The target is an acyl dehydratase from Kiloniellaceae.

Target sequence: MHSKYLDEFEAGQAYTTAKASLSEGQILDFAMMYDPQHMHIDHQAAETGPFGGVIASGFQTLSLSFRLFYDLGLIRQTNIIGVGMDELRWTAPVYPKDALQVMARVTEVRPSASKPDRGTLKWYLETINHKGDMVMHVDLIMILRRDPSQA

Starting binder sequence: MLIREFAEQYGARRAYIIVSELDVEGLSDEELERTLRRKVQGMLPRVFQMIRQLNPGREDEGFDEAASREELEREYLAELRRLVREKRAAQ

The two are predicted to dock like this:
């Protein structure tokens, strides 16, 4: 796919990403840096814990989910800036080698009233594993360029 | 946690993962040793990068990367070799 201006999006448009997984080493390295809780770094403790094994940090799942979304190529040249995220929830554990995929849906397209060259684009993202379980959802808010010919 | 303890914990946990993924019966002893040494070469720069990133400019903890590199290299290789021996014994 190619980058789209704000004007090329409308609410209800939906996209499905490629799949990706995290290795045990990737999970360890991320968690040792950013989220060193025992369920993410300590195989022995995790095996007897509530998840039955090491699971990925939720922050890592979020980061991978955005990368999968970004690789759709829809916003590479037209995104001005991410504004924020709303309603982030981690709804199931992510295990090593789980195949993750993002389903992204446009929820709002709002041209700026004060700046005719841009506007707000909102997305609902959900991340699913190979079993069809949702592991995460989030609302993304970003500012995109408008088509200069439509101003 | 002391920087040295961080480096040791990373090494043990990373070595466990590395050996769990190795085909210790499908490689010759020479191939296996070469593989373990290559894995250590990947572990050392990563752990030092993490230490530098987490504790920039901190020198009062007594950690000296250059002085510690040879010792950690030996310790990481020894841990990998120990885990290979345990995996072979369990099969």
């Amino acid at each position: 796919m190619h980058s789209k201006y704000l004007d090329e999006f409308e609410a209800g448009q939906a996209y499905t990403t490629a799949k990706a997984s995290l290795s045990e080493g990737q999970i360890l390295d991320f968690a040792m840096m950013y989220d060193p809780q025992h369920m993410h770094i300590d195989h022995q403790a995790a095996e007897t814990g509530p998840f039955g094994g090491v699971i990925a940090s939720g922050f890592q799942t979020l980061s991978l989910s955005f990368r999968l979304f970004y690789d759709l190529g829809l916003i590479r040249q037209t995104n001005i800036i991410g504004v924020g995220m709303d309603e982030l929830r981690w709804t199931a554990p992510v295990y090593p080698k789980d195949a993750l995929q993002v389903m992204a849906r446009v929820t709002e397209v709002r041209p700026s009233a004060s700046k005719p060259d841009r506007g707000t684009l909102k997305w609902y993202l959900e991340t699913i594993n190979h079993k069809g379980d949702m592991v995460m959802h989030v609302d993304l808010i970003m500012i995109l360029r408008r088509d200069p010919s439509q101003a | 946690m002391l920087i040295r303890e961080f480096a040791e914990q990373y090494g043990a946990r990373r070595a466990y993962i590395i050996v769990s993924e190795l085909d210790v019966e499908g490689l010759s002893d020479e191939e296996l040793e070469r593989t373990l040494r290559r894995k250590v070469q990947g572990m050392l720069p990563r752990v030092f990068q993490m230490i530098r990133q987490l504790n920039p400019g901190r020198e009062d903890e007594g950690f000296d990367e250059a002085a510690s590199r040879e010792e950690l290299e030996r310790e990481y290789l020894a841990e990998l070799r120990r885990l290979v021996r345990e995996k072979r014994a369990a099969q």

All structures and binding outcomes described here are computed predictions, not measurements.

## Variant 1

Phe6Arg, Tyr16Thr and Leu54Met together give a far lower predicted affinity than the starting binder, which remains the baseline. The original side chains rest against the target's Met32, His43 and Met33, respectively. The variant cannot be placed reliably on the target, so its contacts are unknown. Losing aromatic rings and putting a charge beside a nonpolar methionine are plausible costs.

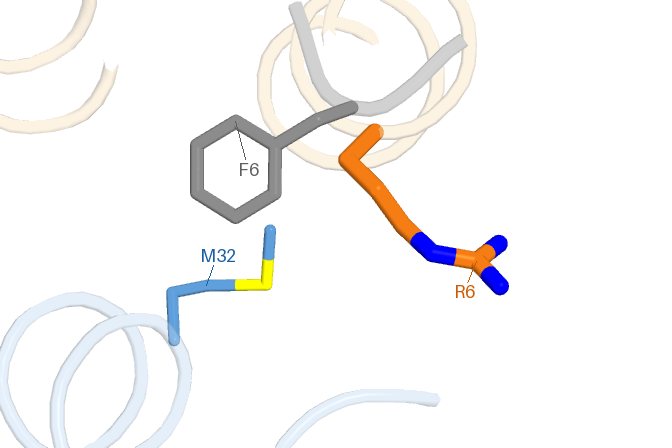
Phe6Arg near target Met32, with the variant overlaid on the earlier pose, the old side chain in gray, the new in orange and the target in blue. Throughout, dashed lines are the polar contacts of just the one model drawn; only those that persist from model to model count as bonds in the text.

## Variant 2

With Gly26Ser and Met50Phe, the design is expected to be a weaker binder, and neither replacement is kept. Binder position 26 lies in a loop and makes no lasting contact. In helix 2, Phe50 touches the target's Asp29 and Met33, as methionine did, but binder Arg14 loses its hydrogen bond to the backbone of target Gly25. The rigid ring may fit less easily than flexible methionine.

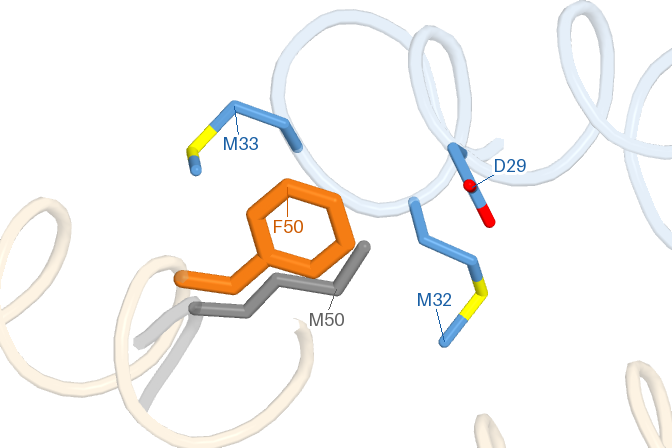
Met50Phe beside target Asp29, Met32 and Met33.

## Variant 3

Phe6Leu, Arg14Leu and Glu21Asp lower predicted affinity sharply, so the baseline stands. No dependable complex emerges. In the baseline, Phe6 meets target Met32, Arg14 lies against target Gly25 and Leu28, and Glu21 sits near the like charge of target Glu24. The replacements remove a ring and a hydrogen-bonding side chain while keeping the negative charge, but their effects cannot be separated.

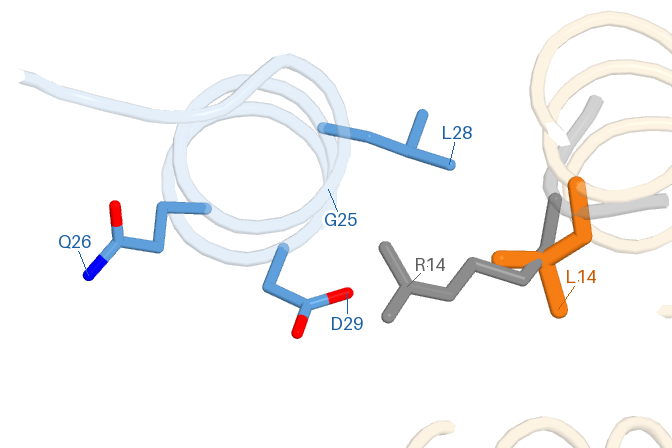
Arg14Leu with target Gly25, Gln26, Leu28 and Asp29.

## Variant 4

Ala12Arg and Arg13Glu raise predicted affinity, and this variant becomes the baseline. Both lie in helix 1, where Arg12 makes no consistent contact. Glu13 keeps arginine's contacts with target Leu28, Ile41 and Asp42, but the salt bridge to Asp42 gives way to a meeting of like charges. In exchange, it hydrogen-bonds to the backbone and side chain of target His43.

Binder Gln9 also reaches target Ile41, while binder Tyr10 and Arg14 lose their hydrogen bonds and Met50 leaves target Asp29. Glutamate accepts hydrogen bonds well, and its bonds to His43 may outweigh these losses.

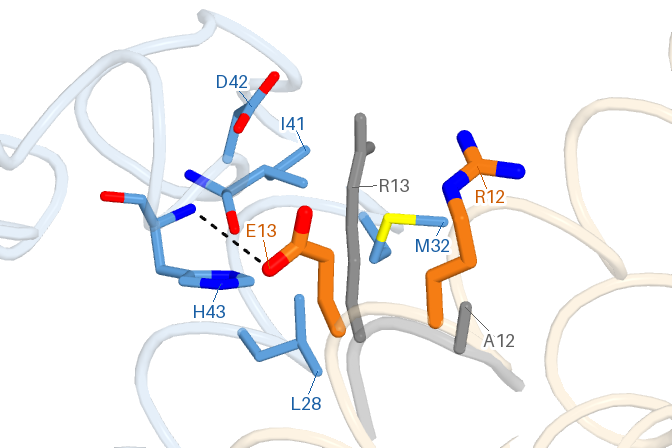
Arg13Glu and Ala12Arg with target Leu28, Met32, Ile41, Asp42 and His43.

## Variant 5

Adding Gln9Leu, Ser20Lys and Pro45Asp is expected to make a stronger binder, and all three are carried forward. Leu9 takes over glutamine's place against target Met32 and Ile41, nonpolar neighbors that should suit it better. Where Ser20 only grazed target Glu24, Lys20 forms a salt bridge. Binder position 45 stays out of contact.

Elsewhere, binder Arg12 now pairs with target Asp42, and Met50 reaches target Met32. Both nonpolar contact and charge pairing could contribute.

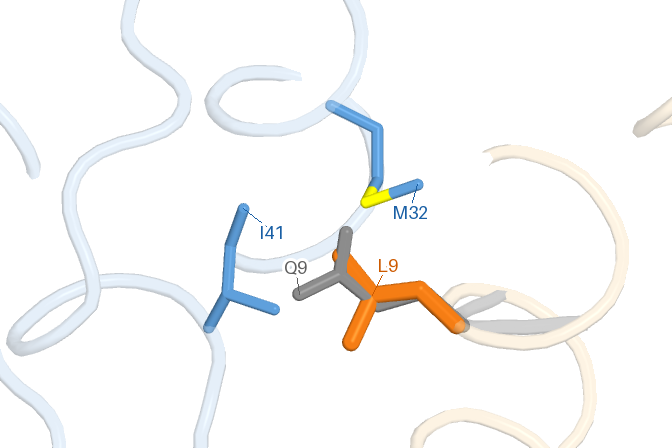
Gln9Leu beside target Met32 and Ile41.

## Variant 6

Arg58Gly and Tyr76Trp leave predicted affinity essentially unchanged and are not adopted. These positions, in a loop and in helix 3, engage the target neither before nor after. Binder Tyr10 regains its hydrogen bond to target Asp29, with no evident net benefit.

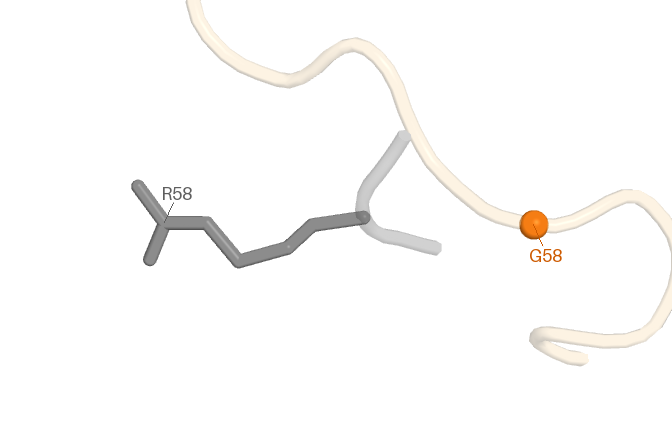
Arg58Gly, with the old binder overlaid on the new pose and no target residue near enough to draw.

## Variant 7

After Arg12Ser, Glu13Gln and Glu30Ala, predicted affinity is about level, and the baseline is retained. Ser12 gives up the salt bridge to target Asp42. Neutral Gln13 removes the like charge near that residue while preserving the hydrogen bonds to target His43. Binder position 30 makes no regular contact. A loss and a gain may cancel here, and the bonds to His43 evidently do not require a negative charge.

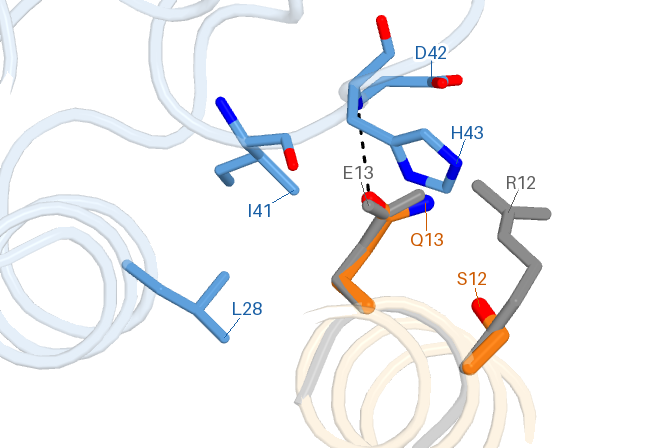
Glu13Gln and Arg12Ser with target Leu28, Ile41, Asp42 and His43.

## Variant 8

Lys39Glu and Asn55Tyr give a higher predicted affinity, and both join the baseline. Neither position, one in helix 2 and the other in a loop, holds a contact with the target in either design. The contacts do not explain this gain.

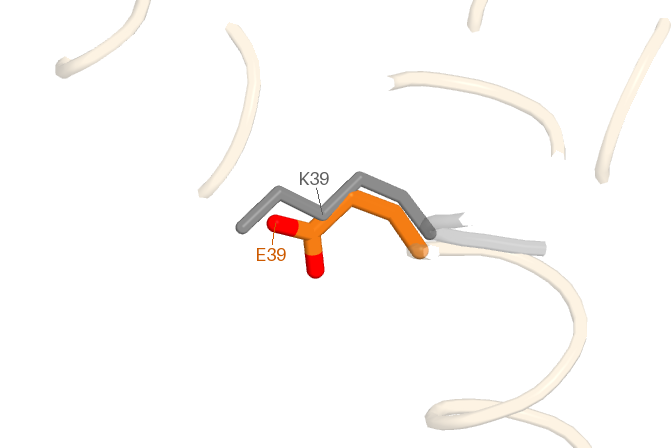
Lys39Glu, with no target residue close enough to show.

## Variant 9

The variant with Tyr10Val and Glu13Thr is expected to be a much weaker binder and is set aside. In the baseline, Tyr10 lies against target Leu28 and Met32 and hydrogen-bonds to Asp29, while Glu13 bonds to target His43. The variant's position on the target is uncertain, but short, branched valine and threonine probably lack the reach to maintain these interactions. Both also tend to be less favorable in helices.

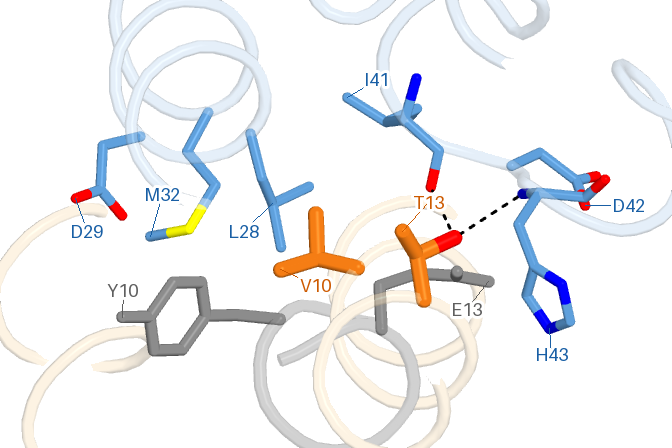
Glu13Thr and Tyr10Val with target Leu28, Asp29, Met32, Ile41, Asp42 and His43.

## Variant 10

Phe6Gly and Arg12Glu send predicted affinity far lower, and the baseline holds. With no trustworthy complex, the explanation rests on the old contacts. Glycine removes the ring that covered target Met32 and may loosen helix 1, while glutamate could repel target Asp42, arginine's former partner.

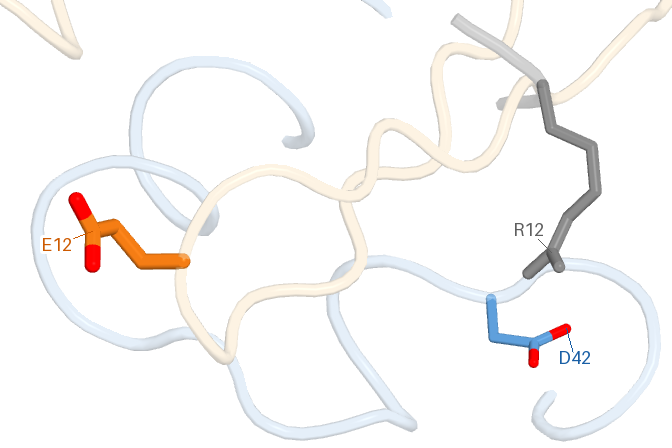
Arg12Glu near target Asp42, with the variant overlaid on the earlier pose.

## Variant 11

With Arg14Asp and Leu54Phe, predicted affinity is much lower, so both are dropped. Asp14 still touches target Leu28, and Phe54 adds target Tyr34 to the existing contact with Met33. However, binder Arg46 loses target Asp29, salt bridge included, and Gln53 leaves target Met33. An acid near Asp29 may be unwelcome, or the larger ring may displace helix 2.

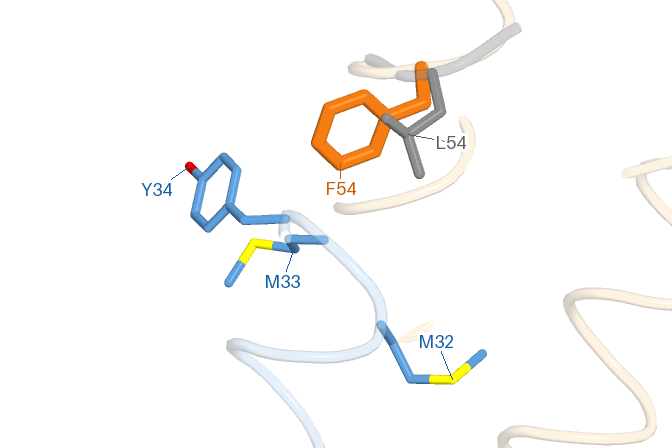
Leu54Phe beside target Met32, Met33 and Tyr34.

## Variant 12

Leu9Phe and Lys20Ser make little difference to predicted affinity, and the baseline stays. Phe9 keeps leucine's contacts and extends to target Asp42, while Ser20 forfeits the salt bridge to target Glu24. Binder Arg12 also loses its bridge to Asp42, but Arg14 gains one to target Asp29. These exchanges may roughly balance.

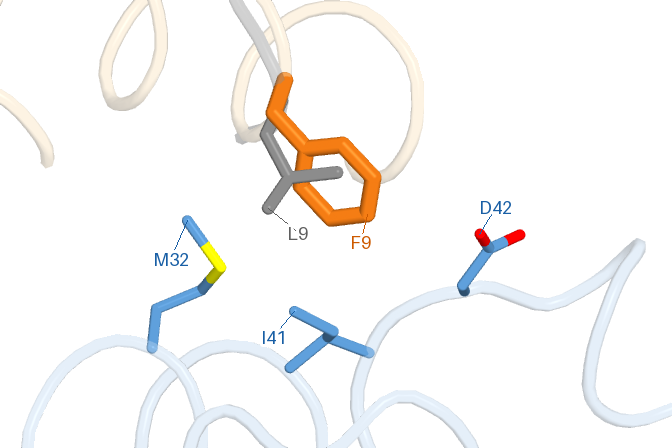
Leu9Phe with target Met32, Ile41 and Asp42.

## Variant 13

A design carrying Arg46Ala and Gln53Thr is expected to bind about as well as the baseline and does not replace it. Ala46 loses the salt bridge to target Asp29, which binder Met50 now touches. Thr53 maintains glutamine's contact with target Met33. The Arg46 bridge therefore appears dispensable in this setting.

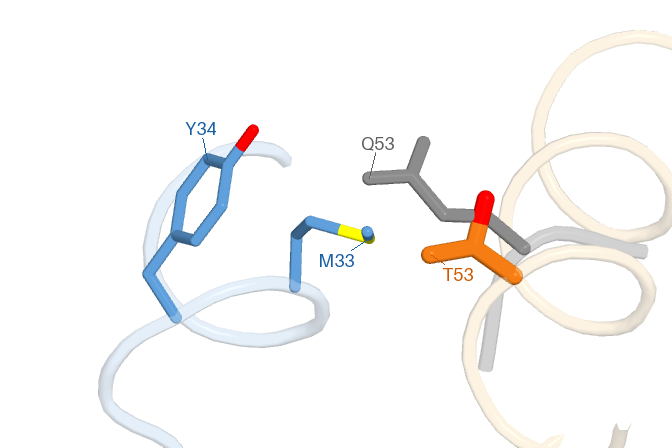
Gln53Thr near target Met33 and Tyr34.

## Variant 14

Glu13Asp and Arg14Trp yield a far lower predicted affinity and are discarded. The shorter Asp13 still bonds to the backbone of target His43, but loses the bond to its side chain and the close fit against Ile41 and Asp42. The like charge near Asp42 remains.

Trp14 spreads beyond target Leu28 to Gly25 and Asp29, hydrogen-bonding to the latter, while binder Tyr10 loses Leu28. Too little reach at position 13 or crowding at 14 could be responsible.

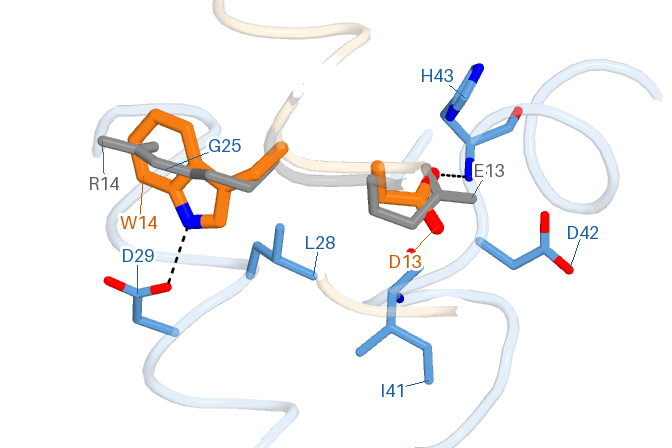
Glu13Asp and Arg14Trp with target Gly25, Leu28, Asp29, Ile41, Asp42 and His43.

## Variant 15

Tyr10Ser and Gln53Met are expected to produce a far weaker binder, leaving the baseline in place. Ser10 still touches target Met32 but loses Leu28 and the hydrogen bond to Asp29. Met53 preserves the contact with target Met33, so the missing tyrosine ring is the likelier cause. A new salt bridge from binder Arg14 to target Asp29 does not compensate.

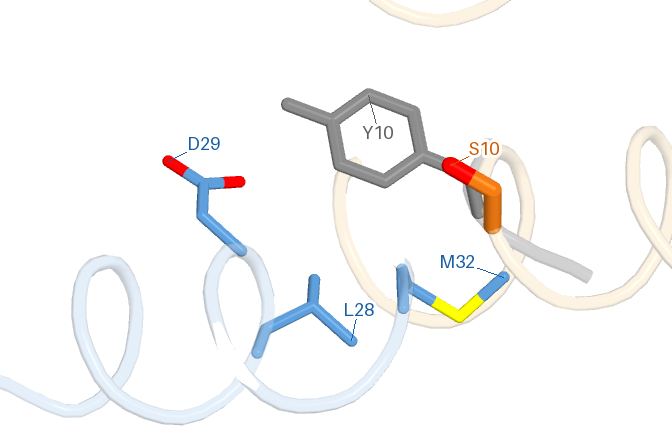
Tyr10Ser beside target Leu28, Asp29 and Met32.

## Variant 16

Combining Phe6Tyr, Glu13Arg and Tyr16His lowers predicted affinity greatly, and none is kept. Tyr6 adds a hydrogen bond to the backbone of target Met32, and His16 adds one to target His43. Arg13 bonds to the backbone of target Ile41 and pairs with Asp42, but glutamate's bonds to His43 disappear, as does binder Arg12's salt bridge. The adjacent arginines may compete for Asp42, and the new bonds may be poor substitutes for the old.

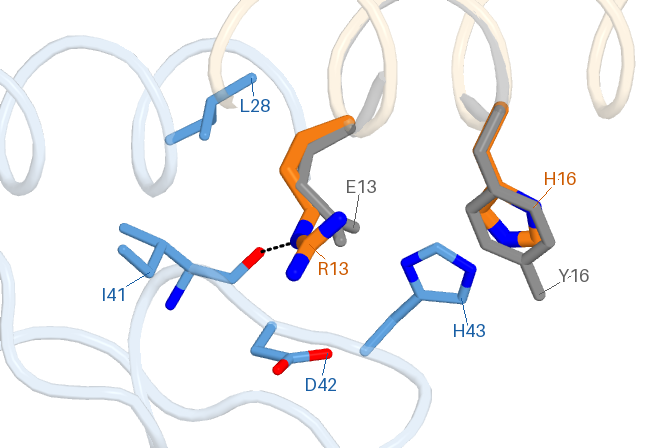
Glu13Arg and Tyr16His with target Leu28, Ile41, Asp42 and His43.

## What the predictions favor

Variant 8 is the best design overall, with a far higher predicted affinity than the start. It carries Gln9Leu, Ala12Arg, Arg13Glu, Ser20Lys, Lys39Glu, Pro45Asp and Asn55Tyr.

Final binder sequence: MLIREFAELYGRERAYIIVKELDVEGLSDEELERTLRREVQGMLDRVFQMIRQLYPGREDEGFDEAASREELEREYLAELRRLVREKRAAQ

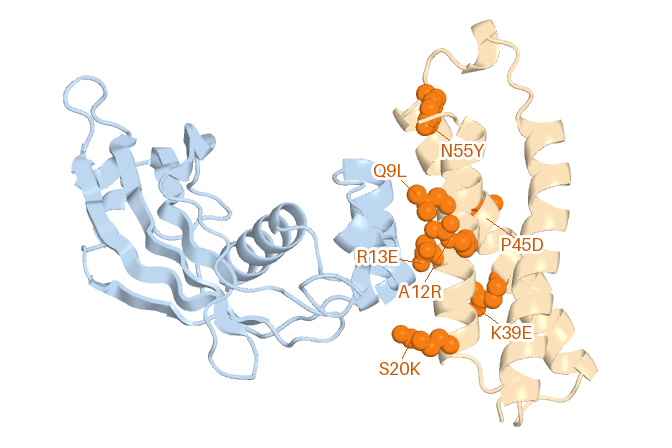
The final complex, with the target in pale blue, the binder in pale orange and side chains that differ from the start as orange spheres.

Because replacements always come in groups, preferences at single positions are inferences. The predictions favor a binder that covers the target's nonpolar Leu28, Met32, Met33 and Ile41. Helix 1 does most of this through Phe6, Tyr10, Ile17 and a hydrophobic residue at 9, supported by Met50 and Leu54 in helix 2.

At binder position 13, they favor glutamate or glutamine, long enough to hydrogen-bond to both the backbone and side chain of target His43, with binder Tyr16 alongside. Positive residues at 12 and 20 complement target Asp42 and Glu24, although individual salt bridges seem exchangeable.

The replacements to avoid are those seen in variants with lower predicted affinity: removing the rings at binder positions 6 or 10, shortening 13 or returning it to arginine, replacing Arg14 or Tyr16, and putting phenylalanine at 50 or 54.